Side-chain swaps in a nanobody designed against ribosomal protein uL18

The target was large ribosomal subunit protein uL18: MIKKPTSNVARLRKHKRVRKKVFGTPERPRLNVYRSLTNIYAQVIDDTVGRTLVSASSLEKEIKSKLGYCGNKQAAREVGKLVAQRALANGIKRVVFDRGGYIYHGRVKELAEGAREAGLEF

The starting binder, a nanobody, was: QVQLVETGGGLVQAGGSLRLSCATSGFDFRYYRMGWYRQAPGKERELVASITSYGSTKYADSVKGRFTISRDNAKNTISLEMNSLKPDDTAVYYCNIVQGYYSSLDNWGQGTQVTVSS

Here is the predicted structure of the unmutated complex.
């Protein structure tokens, strides 16, 4: 029995292609995004050592306390602001954005816009 | 309000060791890059060691190999282990958030005096 690729399999294939051109360094780490059905996650990664430097997600109490509900574009924007604030608090000003194989739209776009609004450059 | 309380200074002979401690409050300590500064009489305050929220450290050349910064998120403290002390290390030592996007201006503690005799 052969299954059609799911949307997640298609996303992972796209992400593999993006990773060929997107590599995070200590000077300019990679801002990576992952989106589940009800949540969104951001990581800032140093690929030279495979290390997450800072992260944020819509599951955090700080995000939930602001919004009450975490499954929308507004939550994505707040996650973007929060991960950027954490990066900036540690001297990380510039990143390379990795949209995680997603289309630059909706929650992914809102996360990126929130990160830029807080002052992260990419 | 951000509060920073430095302790552990004292008088020590050259070649000796001291451990400084900084108790912090008034901010979410886990997310900030922290540092130790020192100021000798007649000189500008200088950053001698820093540690990011994720544990990456940097040191001024004058103290590299002799000083070690660490942090304890459970106690909201940072520490400075100072070994092989020299008279030139004589100064008032301060801790603070390392200046960045969200650092507080003019939120210095009283500092702790370190005096290294020859």
């Amino acid at each position: 029995m052969i299954k059609k690729p799911t949307s997640n399999v298609a996303r992972l294939r796209k992400h593999k292609r993006v990773r060929k051109k997107v590599f995070g360094t200590p000077e300019r780490p990679r801002l990576n995004v992952y989106r589940s059905l009800t949540n969104i996650y951001a990581q800032v990664i140093d690929d030279t050592v495979g290390r997450t430097l800072v992260s944020a997600s819509s599951l955090e109490k700080e995000i939930k306390s602001k919004l009450g509900y975490c499954g929308n574009k507004q939550a994505a924007r707040e996650v973007g602001k929060l991960v950027a604030q954490r990066a900036l608090a540690n001297g990380i000003k510039r990143v390379v954005f990795d949209r995680g194989g997603y289309i630059y739209h909706g929650r992914v776009k809102e996360l990126a816009e929130g990160a830029r609004e807080a002052g992260l450059e990419f | 309000q951000v509060q920073l309380v430095e302790t552990g200074g004292g008088l020590v002979q050259a070649g000796g060791s001291l451990r400084l401690s900084c108790a912090t409050s008034g901010f979410d300590f886990r997310y900030y890059r922290m540092g130790w500064y020192r100021q000798a009489p007649g000189k500008e305050r200088e950053l001698v060691a820093s540690i990011t929220s994720y544990g990456s450290t940097k040191y001024a050349d004058s103290v590299k190999g002799r000083f070690t910064i660490s942090r304890d998120n459970a106690k909201n403290t940072i520490s400075l282990e100072m070994n092989s002390l020299k008279p030139d290390d004589t100064a008032v030592y301060y801790c603070n958030i390392v200046q960045g996007y969200y650092s507080s201006l003019d939120n210095w503690g009283q500092g702790t005096q370190v005096t290294v005799s020859s």

Residues are numbered sequentially along each chain, not by an antibody scheme. All structures were generated by a model, and all effects on binding were predicted from them rather than measured.

The first variant combined S53H and Y54W in the binder's CDR2, and it ranked far worse than the parent sequence, the best design up to that point. Binder S53 had hydrogen-bonded to target N90 through both backbone and side chain. Its neighbour Y54 had rested against target L53, N90 and I92, with a backbone hydrogen bond to target R51. The variant could not be placed reliably, perhaps because the larger rings crowded this site.

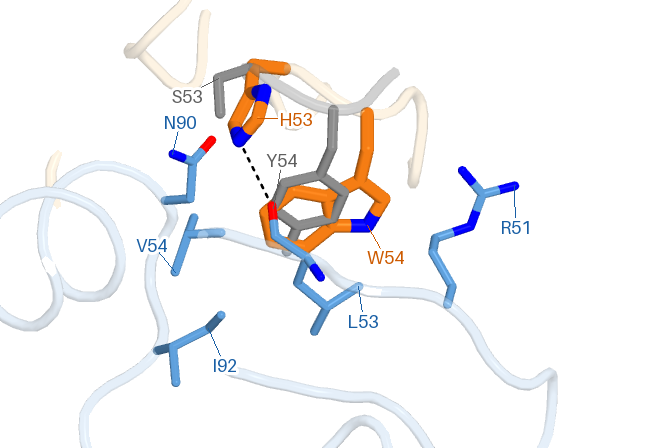
Binder swaps S53H and Y54W beside target R51, L53, V54, N90 and I92, with old side chains gray, new ones orange and target residues blue. Each close-up shows one of several predicted models, with close polar atoms joined by dashes; the text goes by what most predictions agree on, which may be fewer bonds.

The single swap Y31E, in CDR1, was predicted to bind far worse. The tyrosine had lain against R86 on a target helix. A glutamate might be expected to pair with that arginine, yet no dependable complex emerged. Opposite charge was apparently a poor substitute for the ring's contact.

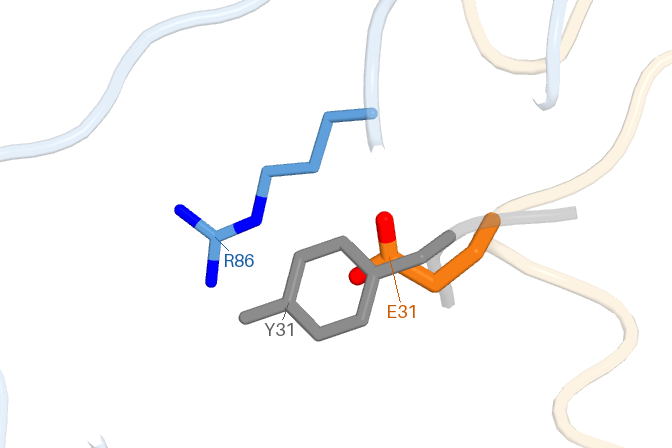
Binder swap Y31E beside target R86.

With S53Q and S56N, the nanobody was much less likely to bind, by the model. Binder S56 had only grazed target R51, whereas S53 held target N90. Glutamine can also form hydrogen bonds, but its greater length may have misplaced the polar group. The binding geometry became uncertain, and the two swaps could not be judged separately.

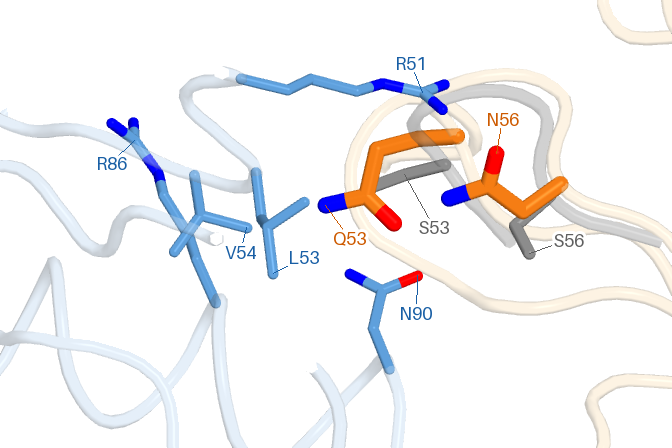
Binder swaps S53Q and S56N, overlaid on the parent's pose, with target R51, L53, V54, R86 and N90.

R33K in CDR1, together with V98A in CDR3, was predicted to stabilize the complex. Like the arginine, binder K33 touched target N90 and formed a backbone-to-backbone hydrogen bond with target A89. It also gained a hydrogen bond from its backbone to N90, suggesting that the slimmer lysine let the loop settle more favorably. Binder residue 98 had no persistent target contact in either form, though an indirect effect remained possible. This variant became the parent sequence.

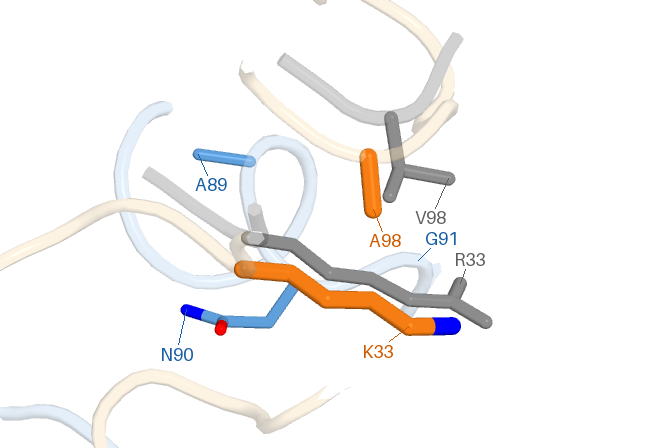
Binder swaps R33K and V98A with target A89, N90 and G91.

Next came Q99A in CDR3, which ranked better. The glutamine had made no lasting contact, but the alanine nestled against target A89 and N90. A methyl group probably fitted the end of the helix more readily than a long, flexible amide side chain. The swap was carried forward.

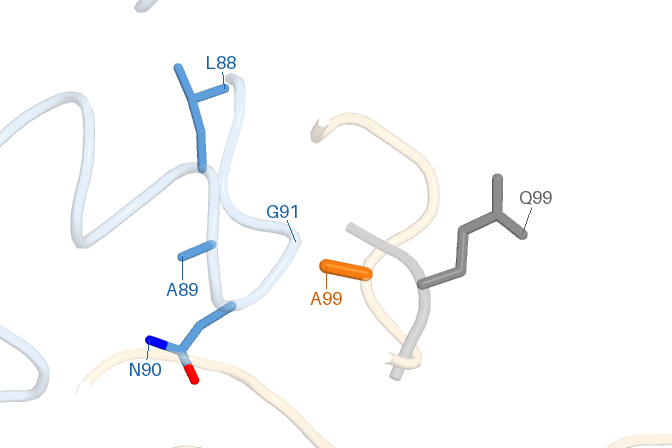
Binder swap Q99A beside target L88, A89, N90 and G91.

Pairing Y32V in CDR1 with S56T in CDR2 left predicted binding about the same. Binder Y32 had leaned on target A89, while the valine only brushed A89 and N90. The threonine lost the serine's faint contact with target R51. Neither original side chain seemed essential, but the parent sequence was retained.

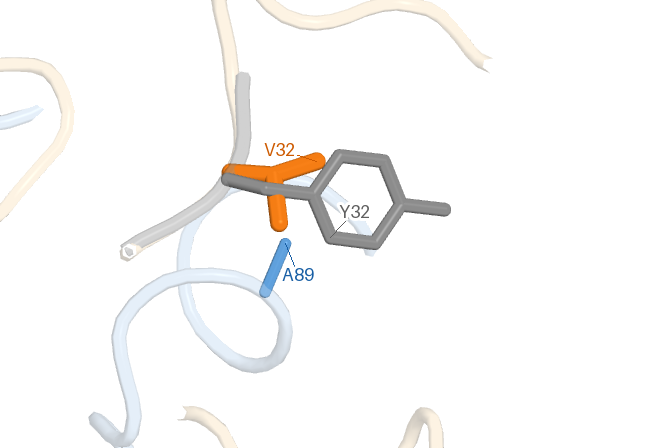
Binder swap Y32V beside target A89.

A variant carrying Y32H, Y54A and Y102V ranked far worse. In the parent sequence, binder Y32 met target A89, and Y102 in CDR3 met target L88 and A89. Binder Y54 covered target L53 and V54, on a strand, as well as N90 and I92. Alanine could hardly fill that largely hydrophobic patch, a plausible cause of the decline. However, three rings had changed at once, and the model found no convincing arrangement to inspect.

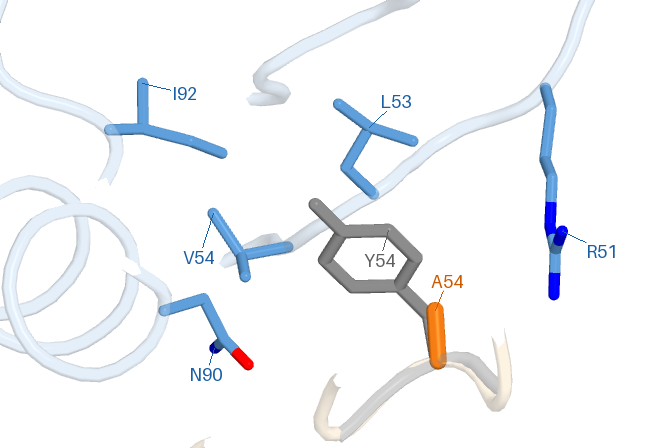
Binder swap Y54A, overlaid on the parent's pose, with target R51, L53, V54, N90 and I92.

Y31N, S53L and Y54S together were predicted to destabilize the complex greatly. By this stage, binder Y31 both touched and hydrogen-bonded to target R86, and its backbone bonded to target N90. Leucine at binder position 53 could not supply the serine's side-chain hydrogen bond, and serine at 54 offered little hydrophobic surface. The placement was unreliable, leaving each swap's share unknown.

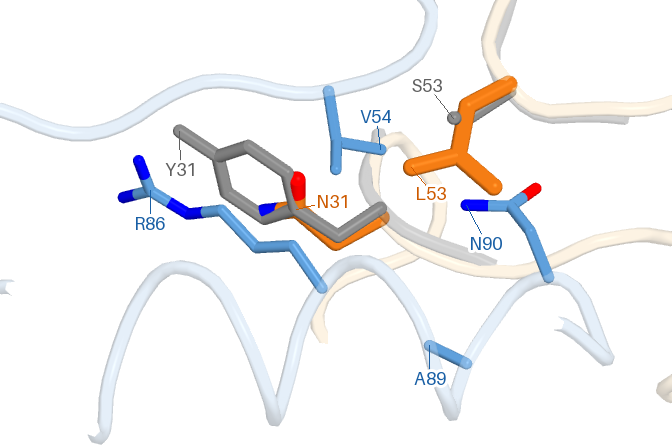
Binder swaps Y31N and S53L, overlaid on the parent's pose, with target V54, R86, A89 and N90.

The swaps S53A and Y54F each removed just a hydroxyl group, and the pair was predicted to bind far worse. Binder A53 kept the backbone hydrogen bond to target N90 but lost the side-chain one. Binder F54 still lay against target L53, N90 and I92, but no longer touched V54 or bonded to R51. Since most of the ring's contacts survived, the missing serine hydrogen bond was a likely contributor, although the change at 54 could also have mattered.

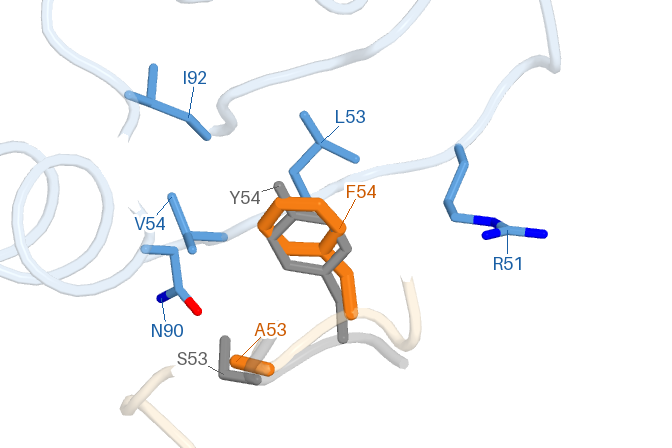
Binder swaps S53A and Y54F with target R51, L53, V54, N90 and I92.

S53P alone made binding much less likely, by the model, and yielded no trustworthy complex. Proline has neither a hydroxyl nor a backbone NH, and it restricts the shape of a loop. It probably disrupted the serine's hydrogen bonding to target N90, distorted CDR2, or both.

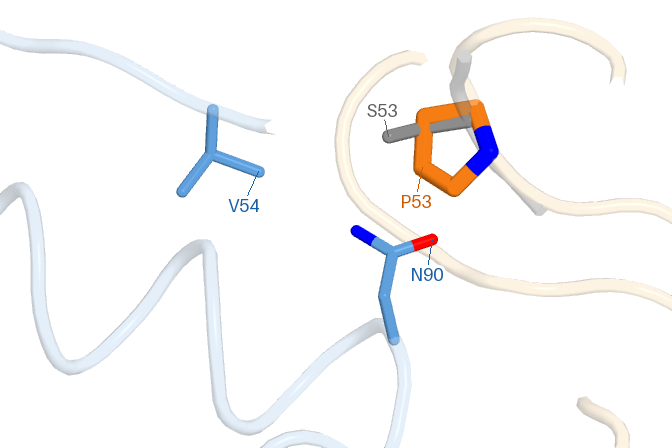
Binder swap S53P, overlaid on the parent's pose, with target V54 and N90.

Introducing S53H and Y54H gave a variant that ranked far worse, with no well-defined position on the target. Histidine can form hydrogen bonds, but it may have been too bulky to replace serine beside target N90. At binder position 54, its smaller, more polar ring was probably a weaker match for target L53, V54 and I92.

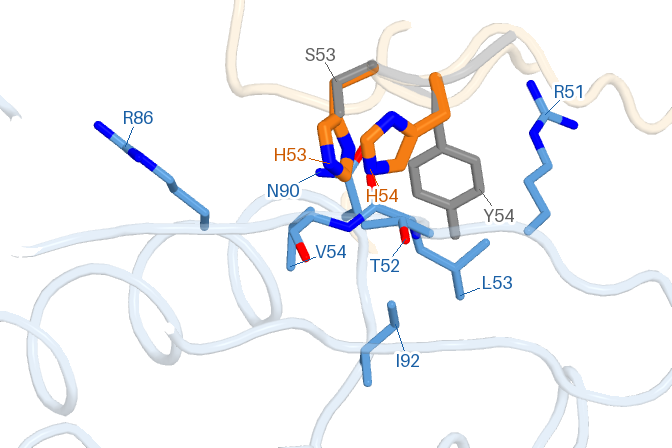
Binder swaps S53H and Y54H, overlaid on the parent's pose, with target R51, T52, L53, V54, R86, N90 and I92.

For Y31Q with Y102G, the prediction was a strongly destabilized complex. Binder Q31 preserved the backbone hydrogen bond to target N90 but lost hold of R86. Binder G102 gave up the tyrosine's contacts with target L88 and A89, and neighbouring Y101 parted from target G91. The loss at R86, a CDR3 loosened by glycine, or both could have been responsible.

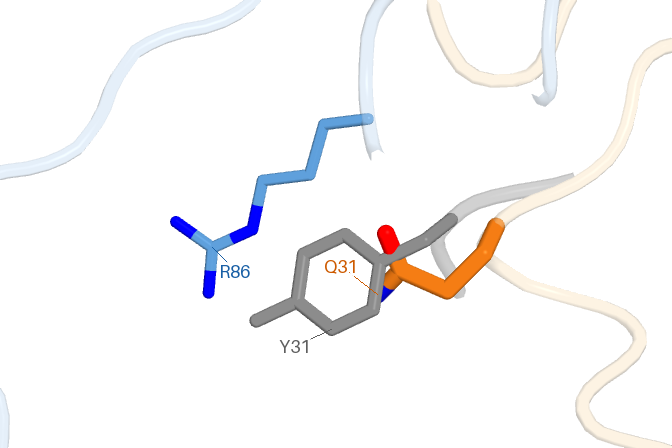
Binder swap Y31Q beside target R86.

T57I in CDR2 and Y101S in CDR3 produced a variant that was predicted to bind better. Binder Y101 had touched target L88, G91 and K93, whereas the serine made no sustained contact. Binder residue 57 had none before or after. These contacts did not explain the gain, but they suggested that the ring at 101 was dispensable. Both swaps entered the parent sequence.

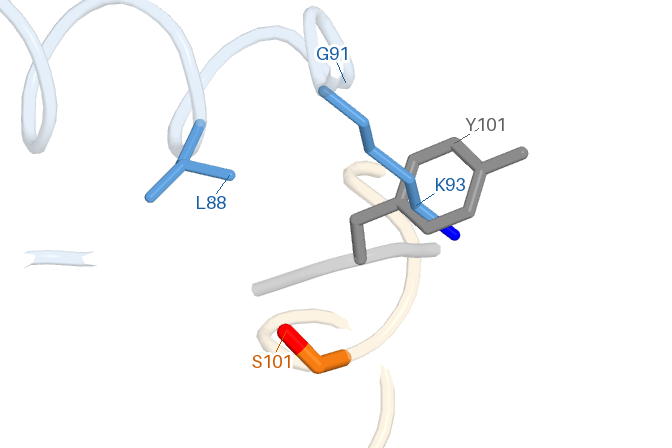
Binder swap Y101S beside target L88, G91 and K93.

The combination of Y31I and Y54V ranked far worse and could not be positioned with confidence. Isoleucine could not reproduce the tyrosine's hydrogen bond to target R86. Valine was hydrophobic, but probably too short to span target L53, V54, N90 and I92 as the ring had.

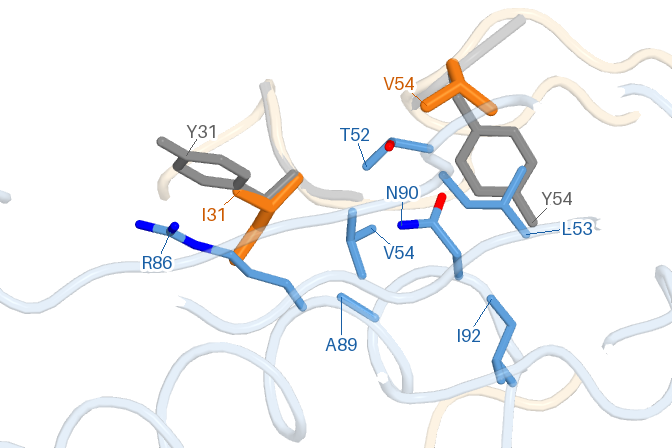
Binder swaps Y31I and Y54V, overlaid on the parent's pose, with target T52, L53, V54, R86, A89, N90 and I92.

With Y31N, Y32Q and Y102L, the nanobody was more likely to bind, by the model. Binder N31 lost the hydrogen bond to target R86 but stayed against that residue and kept its backbone bond to N90. Binder Q32 maintained contact with target A89 and added a hydrogen bond to its backbone. In CDR3, L102 made no stable target contact, and A99 drew away from target A89.

The new hydrogen bond may have outweighed these losses, though no variant isolated it. In hindsight, the earlier variant containing Y31N had more likely suffered from its CDR2 swaps, and lost contact at 102 was unlikely by itself to explain the result with Y102G. All three swaps were kept.

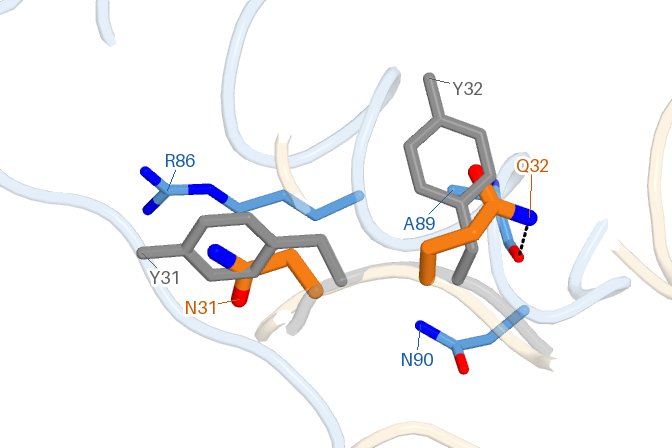
Binder swaps Y31N and Y32Q with target R86, A89 and N90.

K33T, in CDR1, was predicted to bind far worse. The lysine had hydrogen-bonded through its backbone to target A89 and N90 while lying against N90, but the threonine variant had no credible bound arrangement. A short, beta-branched side chain may have lacked the reach of lysine or arginine, or shifted the backbone that made those bonds. The parent sequence stood.

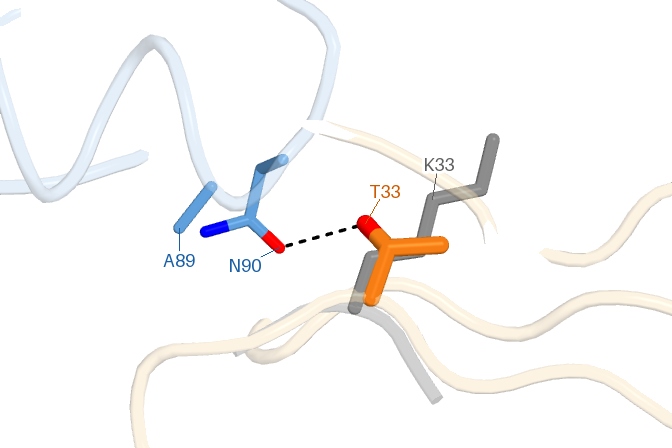
Binder swap K33T beside target A89 and N90.

The best design overall carried Y31N, Y32Q, R33K, T57I, V98A, Q99A, Y101S and Y102L. It ranked far better than the starting nanobody, and its interface was modelled with confidence.

Its sequence was: QVQLVETGGGLVQAGGSLRLSCATSGFDFRNQKMGWYRQAPGKERELVASITSYGSIKYADSVKGRFTISRDNAKNTISLEMNSLKPDDTAVYYCNIAAGSLSSLDNWGQGTQVTVSS

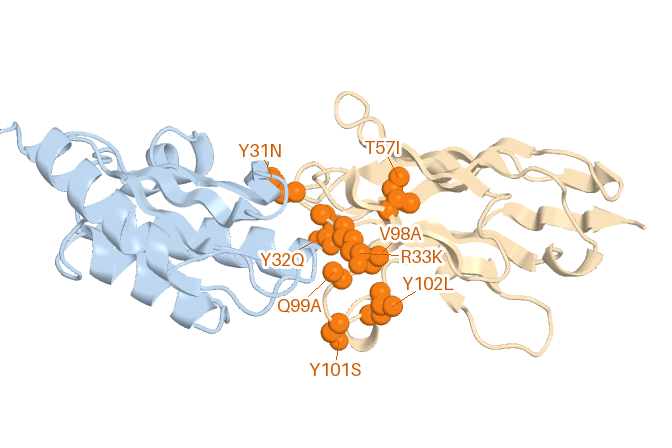
The final complex, with the target pale blue, the binder pale orange and side chains that differ from the start as orange spheres.

For this target, the predictions favored a binder that surrounded the helix end at A89 and N90 with hydrogen bonds. Binder positions 31, 33 and 53 bonded to N90 through their backbones, and the small serine at 53 added its hydroxyl. Position 31 suited asparagine or tyrosine, both of which reached target R86, and glutamine at 32 could bond to the backbone of A89. Position 33 favored a long, basic side chain, with lysine in the best design, while 99 favored a small alanine. Tyrosine at 54 covered target L53 and I92, whereas the rings at 101 and 102 were not required.

The predictions argued against glutamate at 31, threonine at 33 and proline at 53, and urged caution with glycine at 102. Every variant that altered S53 or Y54 ranked far worse, so that pair was best preserved, although Y54 was never swapped alone.